User: A phenylalanine sits on a helix of my target, beside nonpolar residues from the neighbouring strands. The target is the cell division protein SepF from a Candidatus Aenigmatarchaeota archaeon, and the binder is a nanobody.

Target sequence: MGIFDVFKGKKSSEDSVEFPEEEKTKERMHIRIESIGGLGDVERVASYVKQGNIILIKVKDLQKNDVGLFQTCLQKMKRLTTQFNWDMVALPEGYVLVTPSFARIERPEE

Starting nanobody: DVQLQASGGGSVQAGGSLRLSCVASQNVVYDYIMGWYRQVPGSQRERVALIFGDYTNYAGSVEGRFTISRDNAKNSIYLQMNNLKPEDSAVYYCRASLGGDYWGQGTQVTVSS

Backbone model:
Amino acid sequence: MGIFDVFKGKKSSEDSVEFPEEEKTKERMHIRIESIGGLGDVERVASYVKQGNIILIKVKDLQKNDVGLFQTCLQKMKRLTTQFNWDMVALPEGYVLVTPSFARIERPEE
Amino acid sequence: DVQLQASGGGSVQAGGSLRLSCVASQNVVYDYIMGWYRQVPGSQRERVALIFGDYTNYAGSVEGRFTISRDNAKNSIYLQMNNLKPEDSAVYYCRASLGGDYWGQGTQVTVSS
Repeated sequence: MGIFDVFKGKKSSEDSVEFPEEEKTKERMHIRIESIGGLGDVERVASYVKQGNIILIKVKDLQKNDVGLFQTCLQKMKRLTTQFNWDMVALPEGYVLVTPSFARIERPEE
Repeated sequence: DVQLQASGGGSVQAGGSLRLSCVASQNVVYDYIMGWYRQVPGSQRERVALIFGDYTNYAGSVEGRFTISRDNAKNSIYLQMNNLKPEDSAVYYCRASLGGDYWGQGTQVTVSS
């Protein structure tokens, strides 16, 4: 009879102290993979960057299918990066990387 | 802000080859859409080739004959022109666009029959 009360008391006390609040306050940064097919997609991607997301934009199909729209979309994205102090770089395989103001993209040397 | 210097033009007979070069005053390879355009008198400039990162695009009339490439260490882009035809005769310009719009001086390419 007394043994069960001792085990019960110690178990309750240990479970309540350190665990939930520290893990709940940590926020994970998100990296999103997106495609752009038009100017509406630029606005959507920009909203994600404003929320603090790093965005990997697949542009290969747009560049291949409509080079004029590709140039227009990237020019708009670039204006937004200047306005909000983001960073933007071309990557291999038809990707563009866009980062919020807290992250800088180091360009390859050589 | 960005200065571009194009070179490598000249005269060649049909079927010949030329290589154009464009040197930028600063690193433009990762931040700009780079390209080659050409113009004959009385016409508007037309796109020949674009490069952005390692992704390329060509006008249909030059695909398979022309190759755009880059050298990041030299801040340069190139246009290798093979199997040249008289209709390729034009002044060729390099361009850096995206966040600005910069043009090099032209370099003349003349292809004789």

Advisor: All the structures and binding outcomes here are computed, and none is measured. Numbering runs sequentially along each chain, with no antibody scheme. Residues belong to the binder unless called the target's. Each round makes swaps in the working design, the best so far, and is compared with it.

User: Leu50 in CDR2 rests on target Gln71, Thr56 grazes target Gln63, and Ser97 in CDR3 brushes target Gln71 and Gln75. Is binding impaired by p.Leu50Phe/p.Thr56Phe/p.Ser97Arg?

Advisor: Yes, severely, in the prediction. No reliable complex emerges. Three larger side chains may crowd the target's helix, but none can be blamed individually.

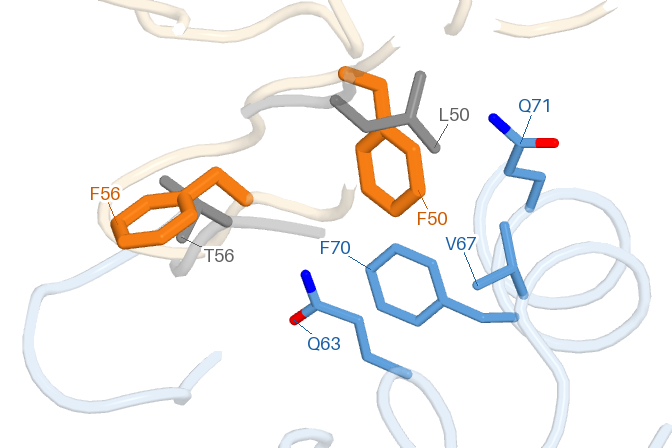
The swaps p.Leu50Phe/p.Thr56Phe near target Gln63, Val67 and Gln71, with old side chains gray, new ones orange and target residues blue. Throughout, dashed lines are the polar contacts of just the one model drawn; a bond that most other predictions lack is treated as absent in the text.

User: Tyr55 in CDR2 lies against target Lys60 and Gln63, hydrogen-bonding to the former's backbone. Does p.Tyr55Thr improve binding?

Advisor: Yes, predicted binding improves, and this becomes the working design. Thr55 still touches target Gln63 and now bonds to the backbone of target Gly94. A short polar side chain probably fits more easily here than a ring.

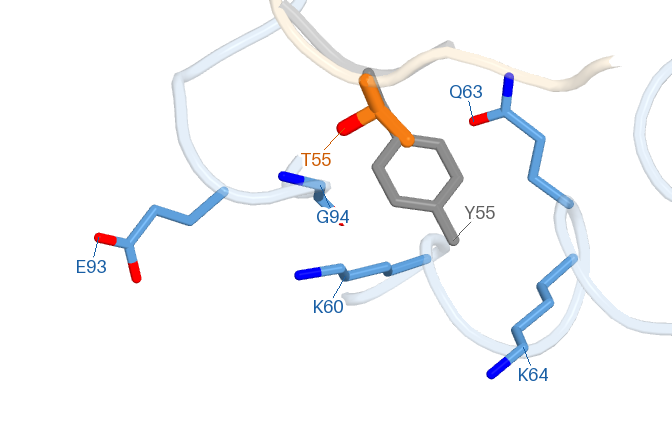
The swap p.Tyr55Thr with target Lys60, Gln63 and Gly94.

User: Tyr30 in CDR1 touches target Val89, Arg107 and Pro108 and pairs backbones with target Ala90. In CDR2, Phe52 nestles among target Phe70, Leu74, Ala90 and Val96, while Asp54 touches target Pro92 and bonds to target Glu93's backbone. What's the verdict on p.Tyr30Arg/p.Phe52Tyr/p.Asp54Glu?

Advisor: Very unfavourable, with far weaker predicted binding and no dependable pose. Burying a hydroxyl in a nonpolar pocket could be costly, though the swaps aren't separated.

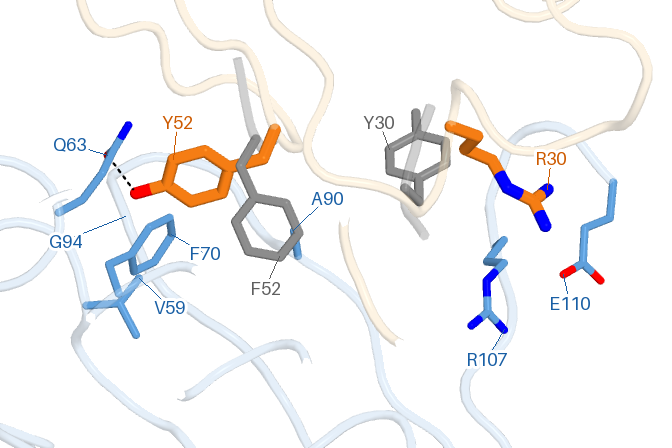
The swaps p.Tyr30Arg/p.Phe52Tyr with target Phe70, Ala90 and Arg107.

User: Leu50 now contacts target Val67 and Gln71. Briefly: p.Leu50Val and binding?

Advisor: Impairs it, as modelled. Val50 only skims those two and target Gln63, so it seems too short to reach the helix properly.

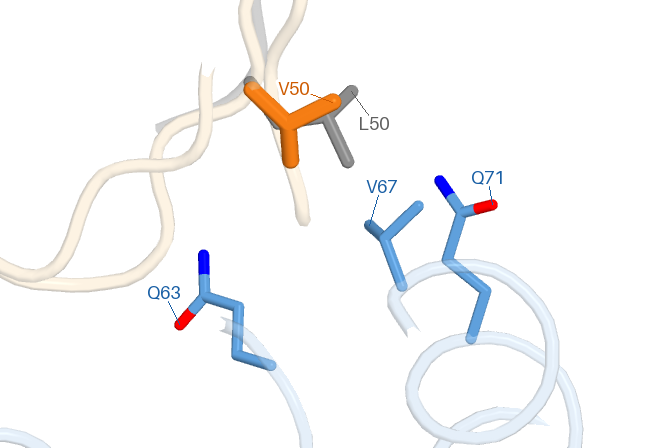
The swap p.Leu50Val with target Gln63, Val67 and Gln71.

User: Phe52 fills the pocket beside target Phe70. Explain what p.Phe52Asp does to binding.

Advisor: It greatly impairs predicted binding, leaving no credible pose. Aspartate likely fails to fill the space, and its charge finds no partner on the hydrophobic walls.

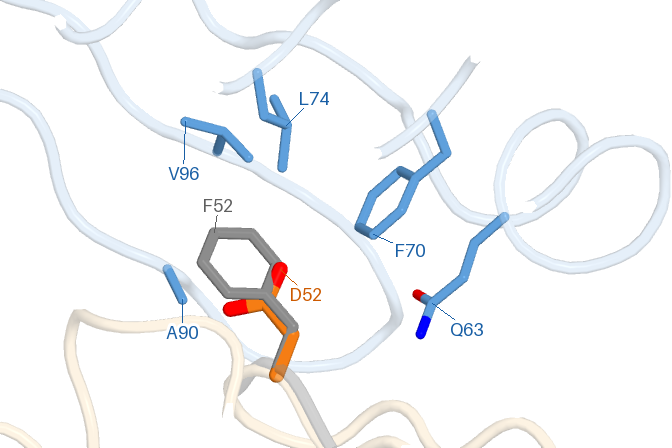
The swap p.Phe52Asp, overlaid on the earlier pose, with target Phe70, Leu74, Ala90 and Val96.

User: Tyr30 lies along target Val89 and Ala90, and Phe52 is in its pocket. Asn57 in CDR2 touches target Gln63 and Val67, bonding to the former's backbone. Is binding impaired by p.Tyr30His/p.Phe52Ile/p.Asn57Asp?

Advisor: Yes, the predicted loss is large, and the binder can't be placed with confidence. Losing the ring at 52 is a plausible cause, but aspartate at 57 also can't donate a side-chain hydrogen bond.

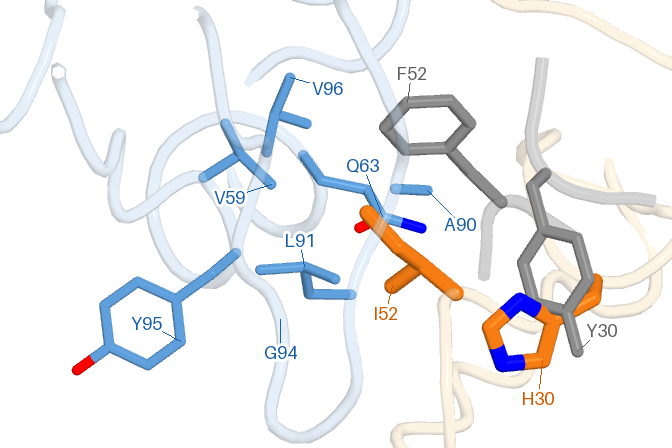
The swaps p.Tyr30His/p.Phe52Ile with target Ala90, Leu91 and Val96.

User: Phe52's neighbours, target Phe70, Leu74, Ala90 and Val96, are all nonpolar. Does p.Phe52Val improve binding?

Advisor: No, computed binding declines sharply, with no trustworthy pose. Being hydrophobic is apparently not enough: the pocket seems to need phenylalanine's size and flat shape.

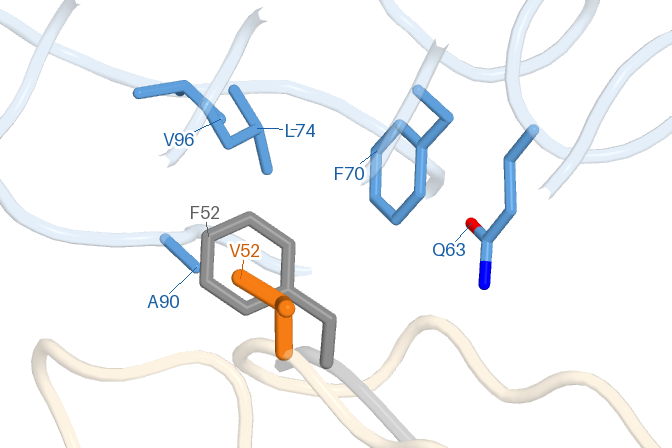
The swap p.Phe52Val with target Phe70, Leu74 and Val96.

User: Thr55 touches target Gln63 and bonds to target Gly94's backbone. What's the verdict on p.Thr55Phe?

Advisor: Unfavourable, with weaker predicted binding. Phe55 spreads over target Lys60, Gln63, Glu93 and Gly94 but loses the hydrogen bond. Extra contact seems a poor trade on so polar a patch.

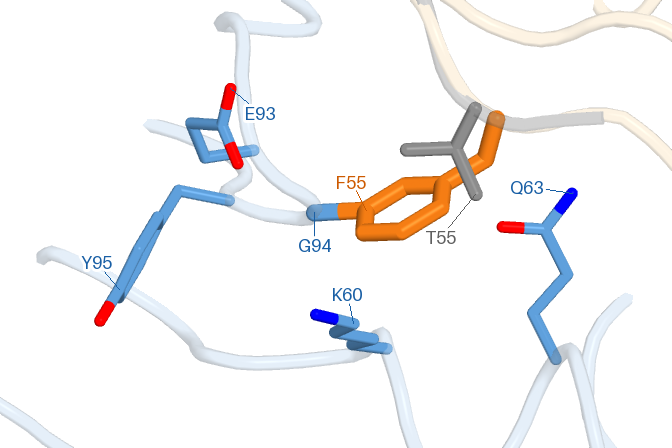
The swap p.Thr55Phe with target Lys60, Gln63, Glu93 and Gly94.

User: Asp54 rests on target Pro92 and bonds to target Glu93's backbone, despite their like charges. Briefly: p.Asp54His and binding?

Advisor: Impairs it, in the model. His54 keeps the proline contact but not the hydrogen bond, which probably matters more than the repulsion.

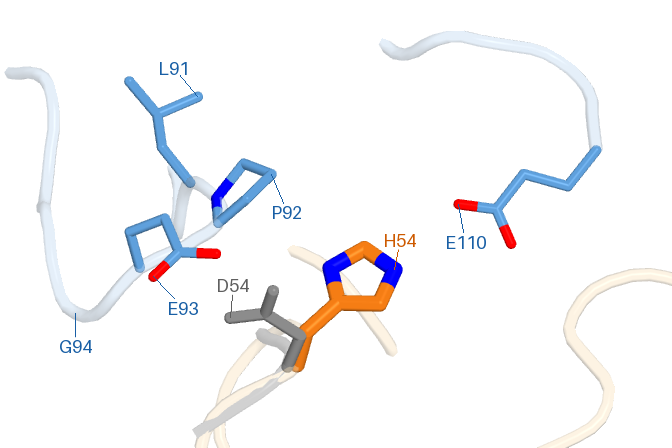
The swap p.Asp54His with target Pro92 and Glu93.

User: In CDR1, Asp31 forms a salt bridge with target Arg107, and Ile33 leans on target Phe70, Gln71 and Leu74. Explain what p.Asp31Ile/p.Ile33Val does.

Advisor: It badly impairs predicted binding, and no convincing complex forms. One swap removes a charge partner and the other trims a hydrophobic contact, so either could be responsible.

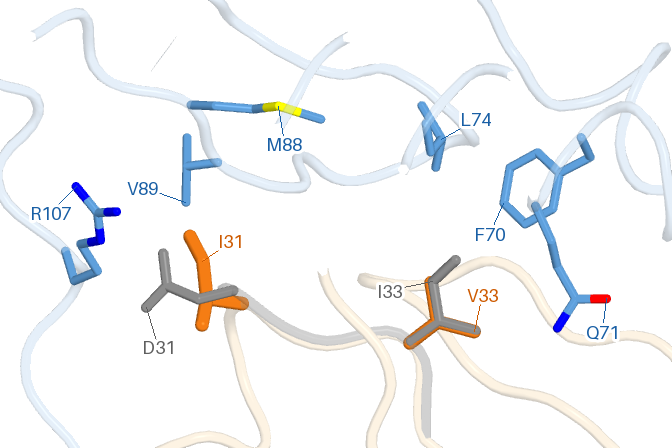
The swaps p.Asp31Ile/p.Ile33Val, overlaid on the earlier pose, with target Phe70, Leu74 and Arg107.

User: Ser97 makes only light contact with target Gln71 and Gln75. Is binding impaired by p.Ser97Tyr?

Advisor: Yes, it is predicted to weaken. Tyr97 both touches and hydrogen-bonds to target Gln71, so the contacts don't explain the decline.

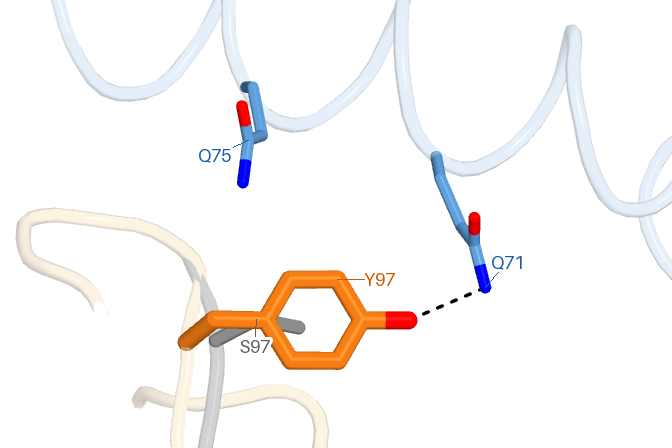
The swap p.Ser97Tyr with target Gln71 and Gln75.

User: Tyr30 still touches target Val89, Ala90, Arg107 and Pro108. Tyr32 has no lasting contact, and Thr56 grazes target Gln63. Does p.Tyr30Arg/p.Tyr32Asp/p.Thr56Ile improve binding?

Advisor: Yes, predicted binding improves, and all three carry forward. Arg30 forms a salt bridge with target Glu110, though it also presses against the like-charged target Arg107. Asp32 and Ile56 touch little or nothing. Ser97 gains hydrogen bonds to target Gln71 and Gln75, while Thr55 loses its bond to target Gly94. The new charge pair may help, but no swap is isolated. Arg30 alone seems unlikely to explain the earlier setback that included it.

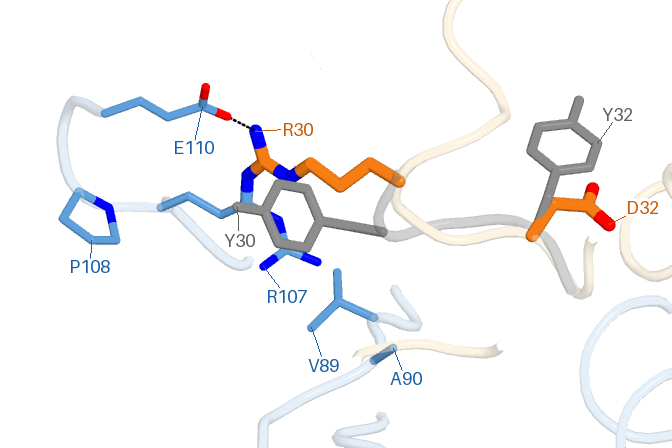
The swaps p.Tyr30Arg/p.Tyr32Asp with target Arg107, Pro108 and Glu110.

User: Phe52 occupies its pocket, Ile56 skims target Gln63, and Leu98 in CDR3 lies on target Leu74, Gln75 and Lys78. What's the verdict on p.Phe52His/p.Ile56Lys/p.Leu98Phe?

Advisor: Unfavourable, with weaker modelled binding. His52 keeps only target Phe70 and Ala90, Phe98 keeps only target Lys78, and Lys56 makes little contact. New hydrogen bonds from Asn57 and Asp101 apparently can't offset the lost hydrophobic packing.

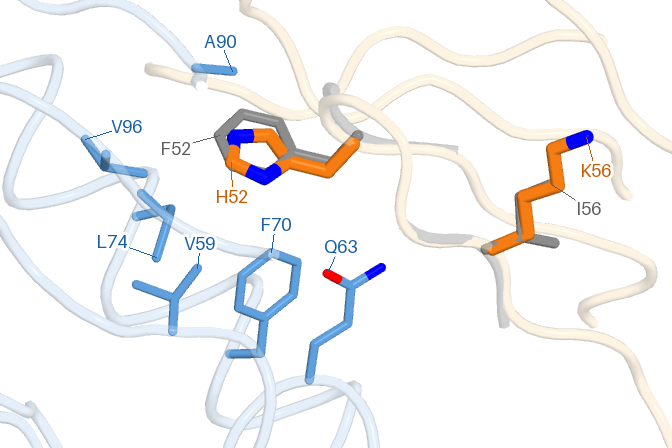
The swaps p.Phe52His/p.Ile56Lys with target Gln63, Phe70, Leu74 and Ala90.

User: Ser97 bonds to target Gln71 and, through backbone, to target Gln75, while Leu98 covers target Leu74, Gln75 and Lys78. Briefly: p.Ser97Leu/p.Leu98Val and binding?

Advisor: Impairs it heavily, by prediction. Leu97 touches target Gln75 but loses both bonds, and Val98 hardly reaches target Lys78. CDR3 seems to resettle, making new backbone bonds, and Asp32 pairs with target Lys78. These gains apparently fall short, and Leu50 also leaves target Val67.

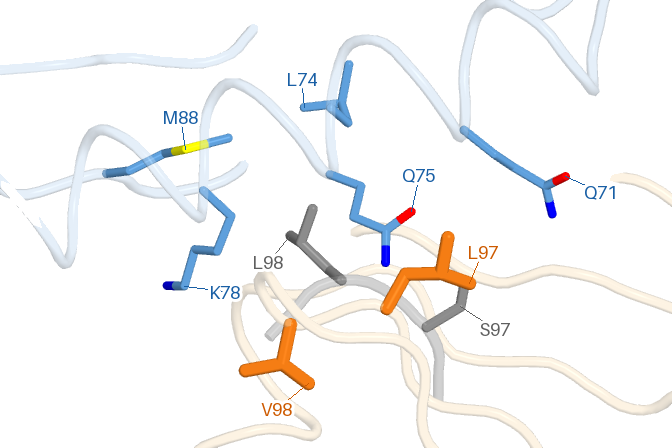
The swaps p.Ser97Leu/p.Leu98Val with target Gln71, Leu74, Gln75 and Lys78.

User: Asp31 pairs with target Arg107. Explain what p.Asp31Glu does.

Advisor: It enhances predicted binding and joins the working design. Glu31 keeps the salt bridge, and Arg30's charge no longer sits close to target Arg107. The longer acid may allow better spacing, even though Ile33 slips off target Phe70 and Leu50 off target Val67.

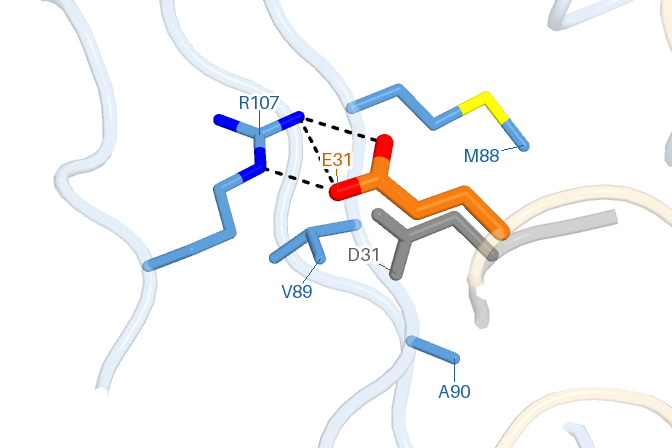
The swap p.Asp31Glu with target Val89 and Arg107.

User: Ile56 brushes target Gln63, and Asn57 rests on target Val67. Is binding impaired by p.Ile56Asn/p.Asn57Trp?

Advisor: Not at all; it's predicted to be enhanced, and both swaps stay. Trp57 covers target Gln63 and Val67, while Asn56 remains peripheral. Leu50 regains target Val67 and framework Arg47 bonds to target Gln71, though Arg30 lets go of target Arg107 and Pro108. The broad ring lying on the helix is the likelier contributor, but it isn't tested alone.

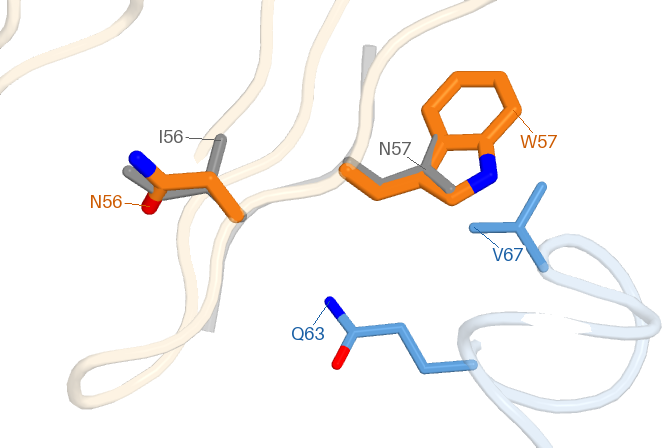
The swaps p.Ile56Asn/p.Asn57Trp with target Gln63 and Val67.

User: Asn56 scarcely touches target Gln63. Does p.Asn56Val improve binding?

Advisor: No, predicted binding is on a par, so Asn56 stays. Valine makes the same faint contact, suggesting that this position contributes little.

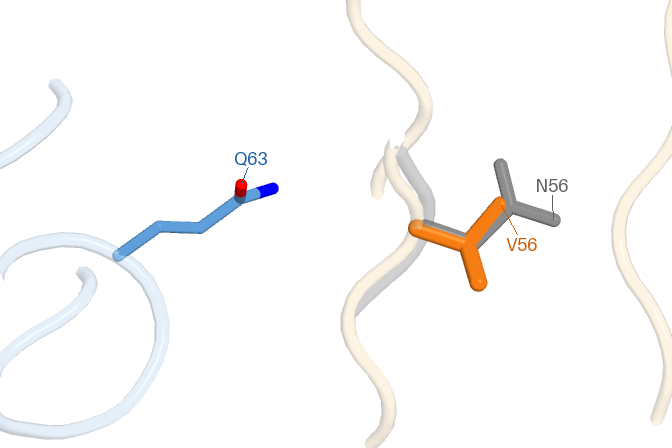
The swap p.Asn56Val with target Gln63.

User: Leu50 contacts target Val67 and Gln71, and Thr55 now hydrogen-bonds to target Gln63. What's the verdict on p.Leu50Ile/p.Thr55Asn?

Advisor: Neutral. Computed binding is about the same, and the working design stands. Ile50 keeps only target Val67, and Asn55 sits loosely without the bond. Arg30 trades packing on target Glu110 for a bond to target Pro108's backbone. Swaps of similar size seem tolerated here, at least together.

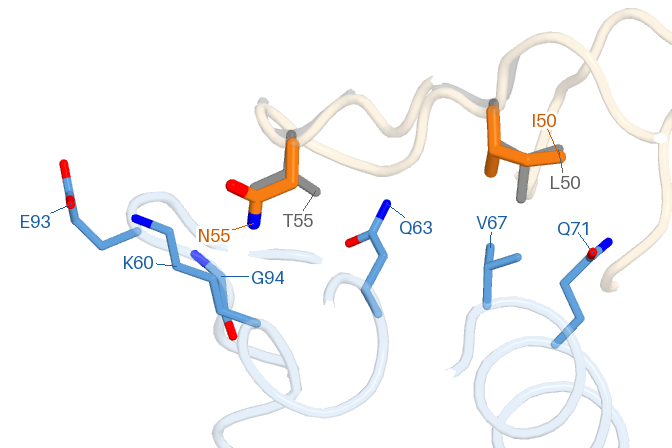
The swaps p.Leu50Ile/p.Thr55Asn with target Gln63, Val67 and Gln71.

User: Glu31 pairs with target Arg107, Phe52 fills its pocket, and Thr55 bonds to target Gln63. Briefly: p.Glu31Gln/p.Phe52Ile/p.Thr55Ser and binding?

Advisor: Impairs it greatly, as predicted by the model. Gln31 exchanges the salt bridge for contacts with target Val89 and Ala90, and Ile52 reaches only target Ala90. Ser55 keeps its bond, but Arg30 loses target Glu110 and Asp54 leaves target Pro92. An underfilled pocket and broken charge pairs probably both count.

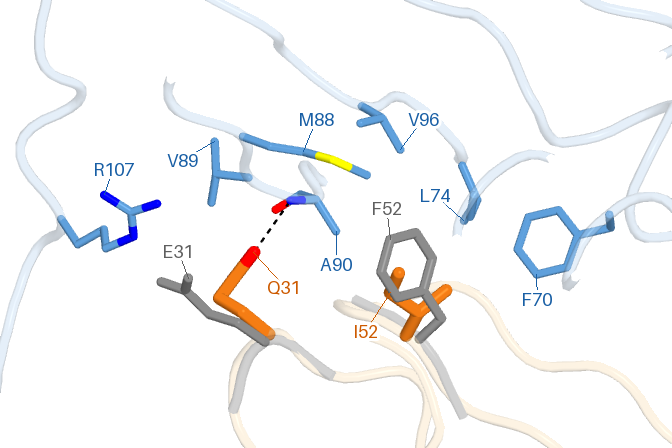
The swaps p.Glu31Gln/p.Phe52Ile with target Phe70, Ala90 and Arg107.

User: Which design comes out best, and what does this target want?

Advisor: The best carries p.Tyr30Arg/p.Asp31Glu/p.Tyr32Asp/p.Tyr55Thr/p.Thr56Asn/p.Asn57Trp. It is predicted to bind far better than the start, with a confidently modelled interface.

Final nanobody: DVQLQASGGGSVQAGGSLRLSCVASQNVVREDIMGWYRQVPGSQRERVALIFGDTNWYAGSVEGRFTISRDNAKNSIYLQMNNLKPEDSAVYYCRASLGGDYWGQGTQVTVSS

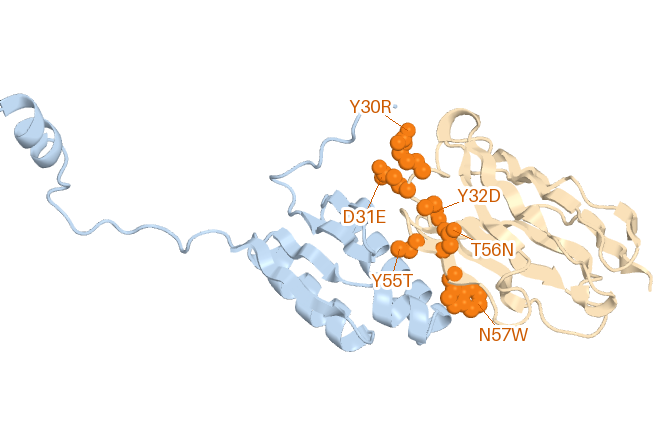
The final complex, with the target pale blue, the binder pale orange and side chains that differ from the start as orange spheres.

The predictions favor phenylalanine at 52, filling the pocket of target Phe70, Leu74, Ala90 and Val96; every design that replaces it fares worse. Around it, they favor hydrophobic cover of the target's helix by Ile33, Leu50, Trp57 and Leu98, although several of these are tested only in combination.

At the edges they favor matched charges and hydrogen bonds: Glu31 with target Arg107, Arg30 with target Glu110, and Asp54 with target Glu93's backbone. Small polar residues suit 55 and 97, and Ser97 joins framework Tyr37 and Arg47 in bonding to target Gln71. Position 56 appears permissive.

The models argue against shortening Leu50, putting aromatic rings at 54, 55 or 97, and removing the acid at 31, though that last change is never made alone. Above all, they disfavor giving up Phe52.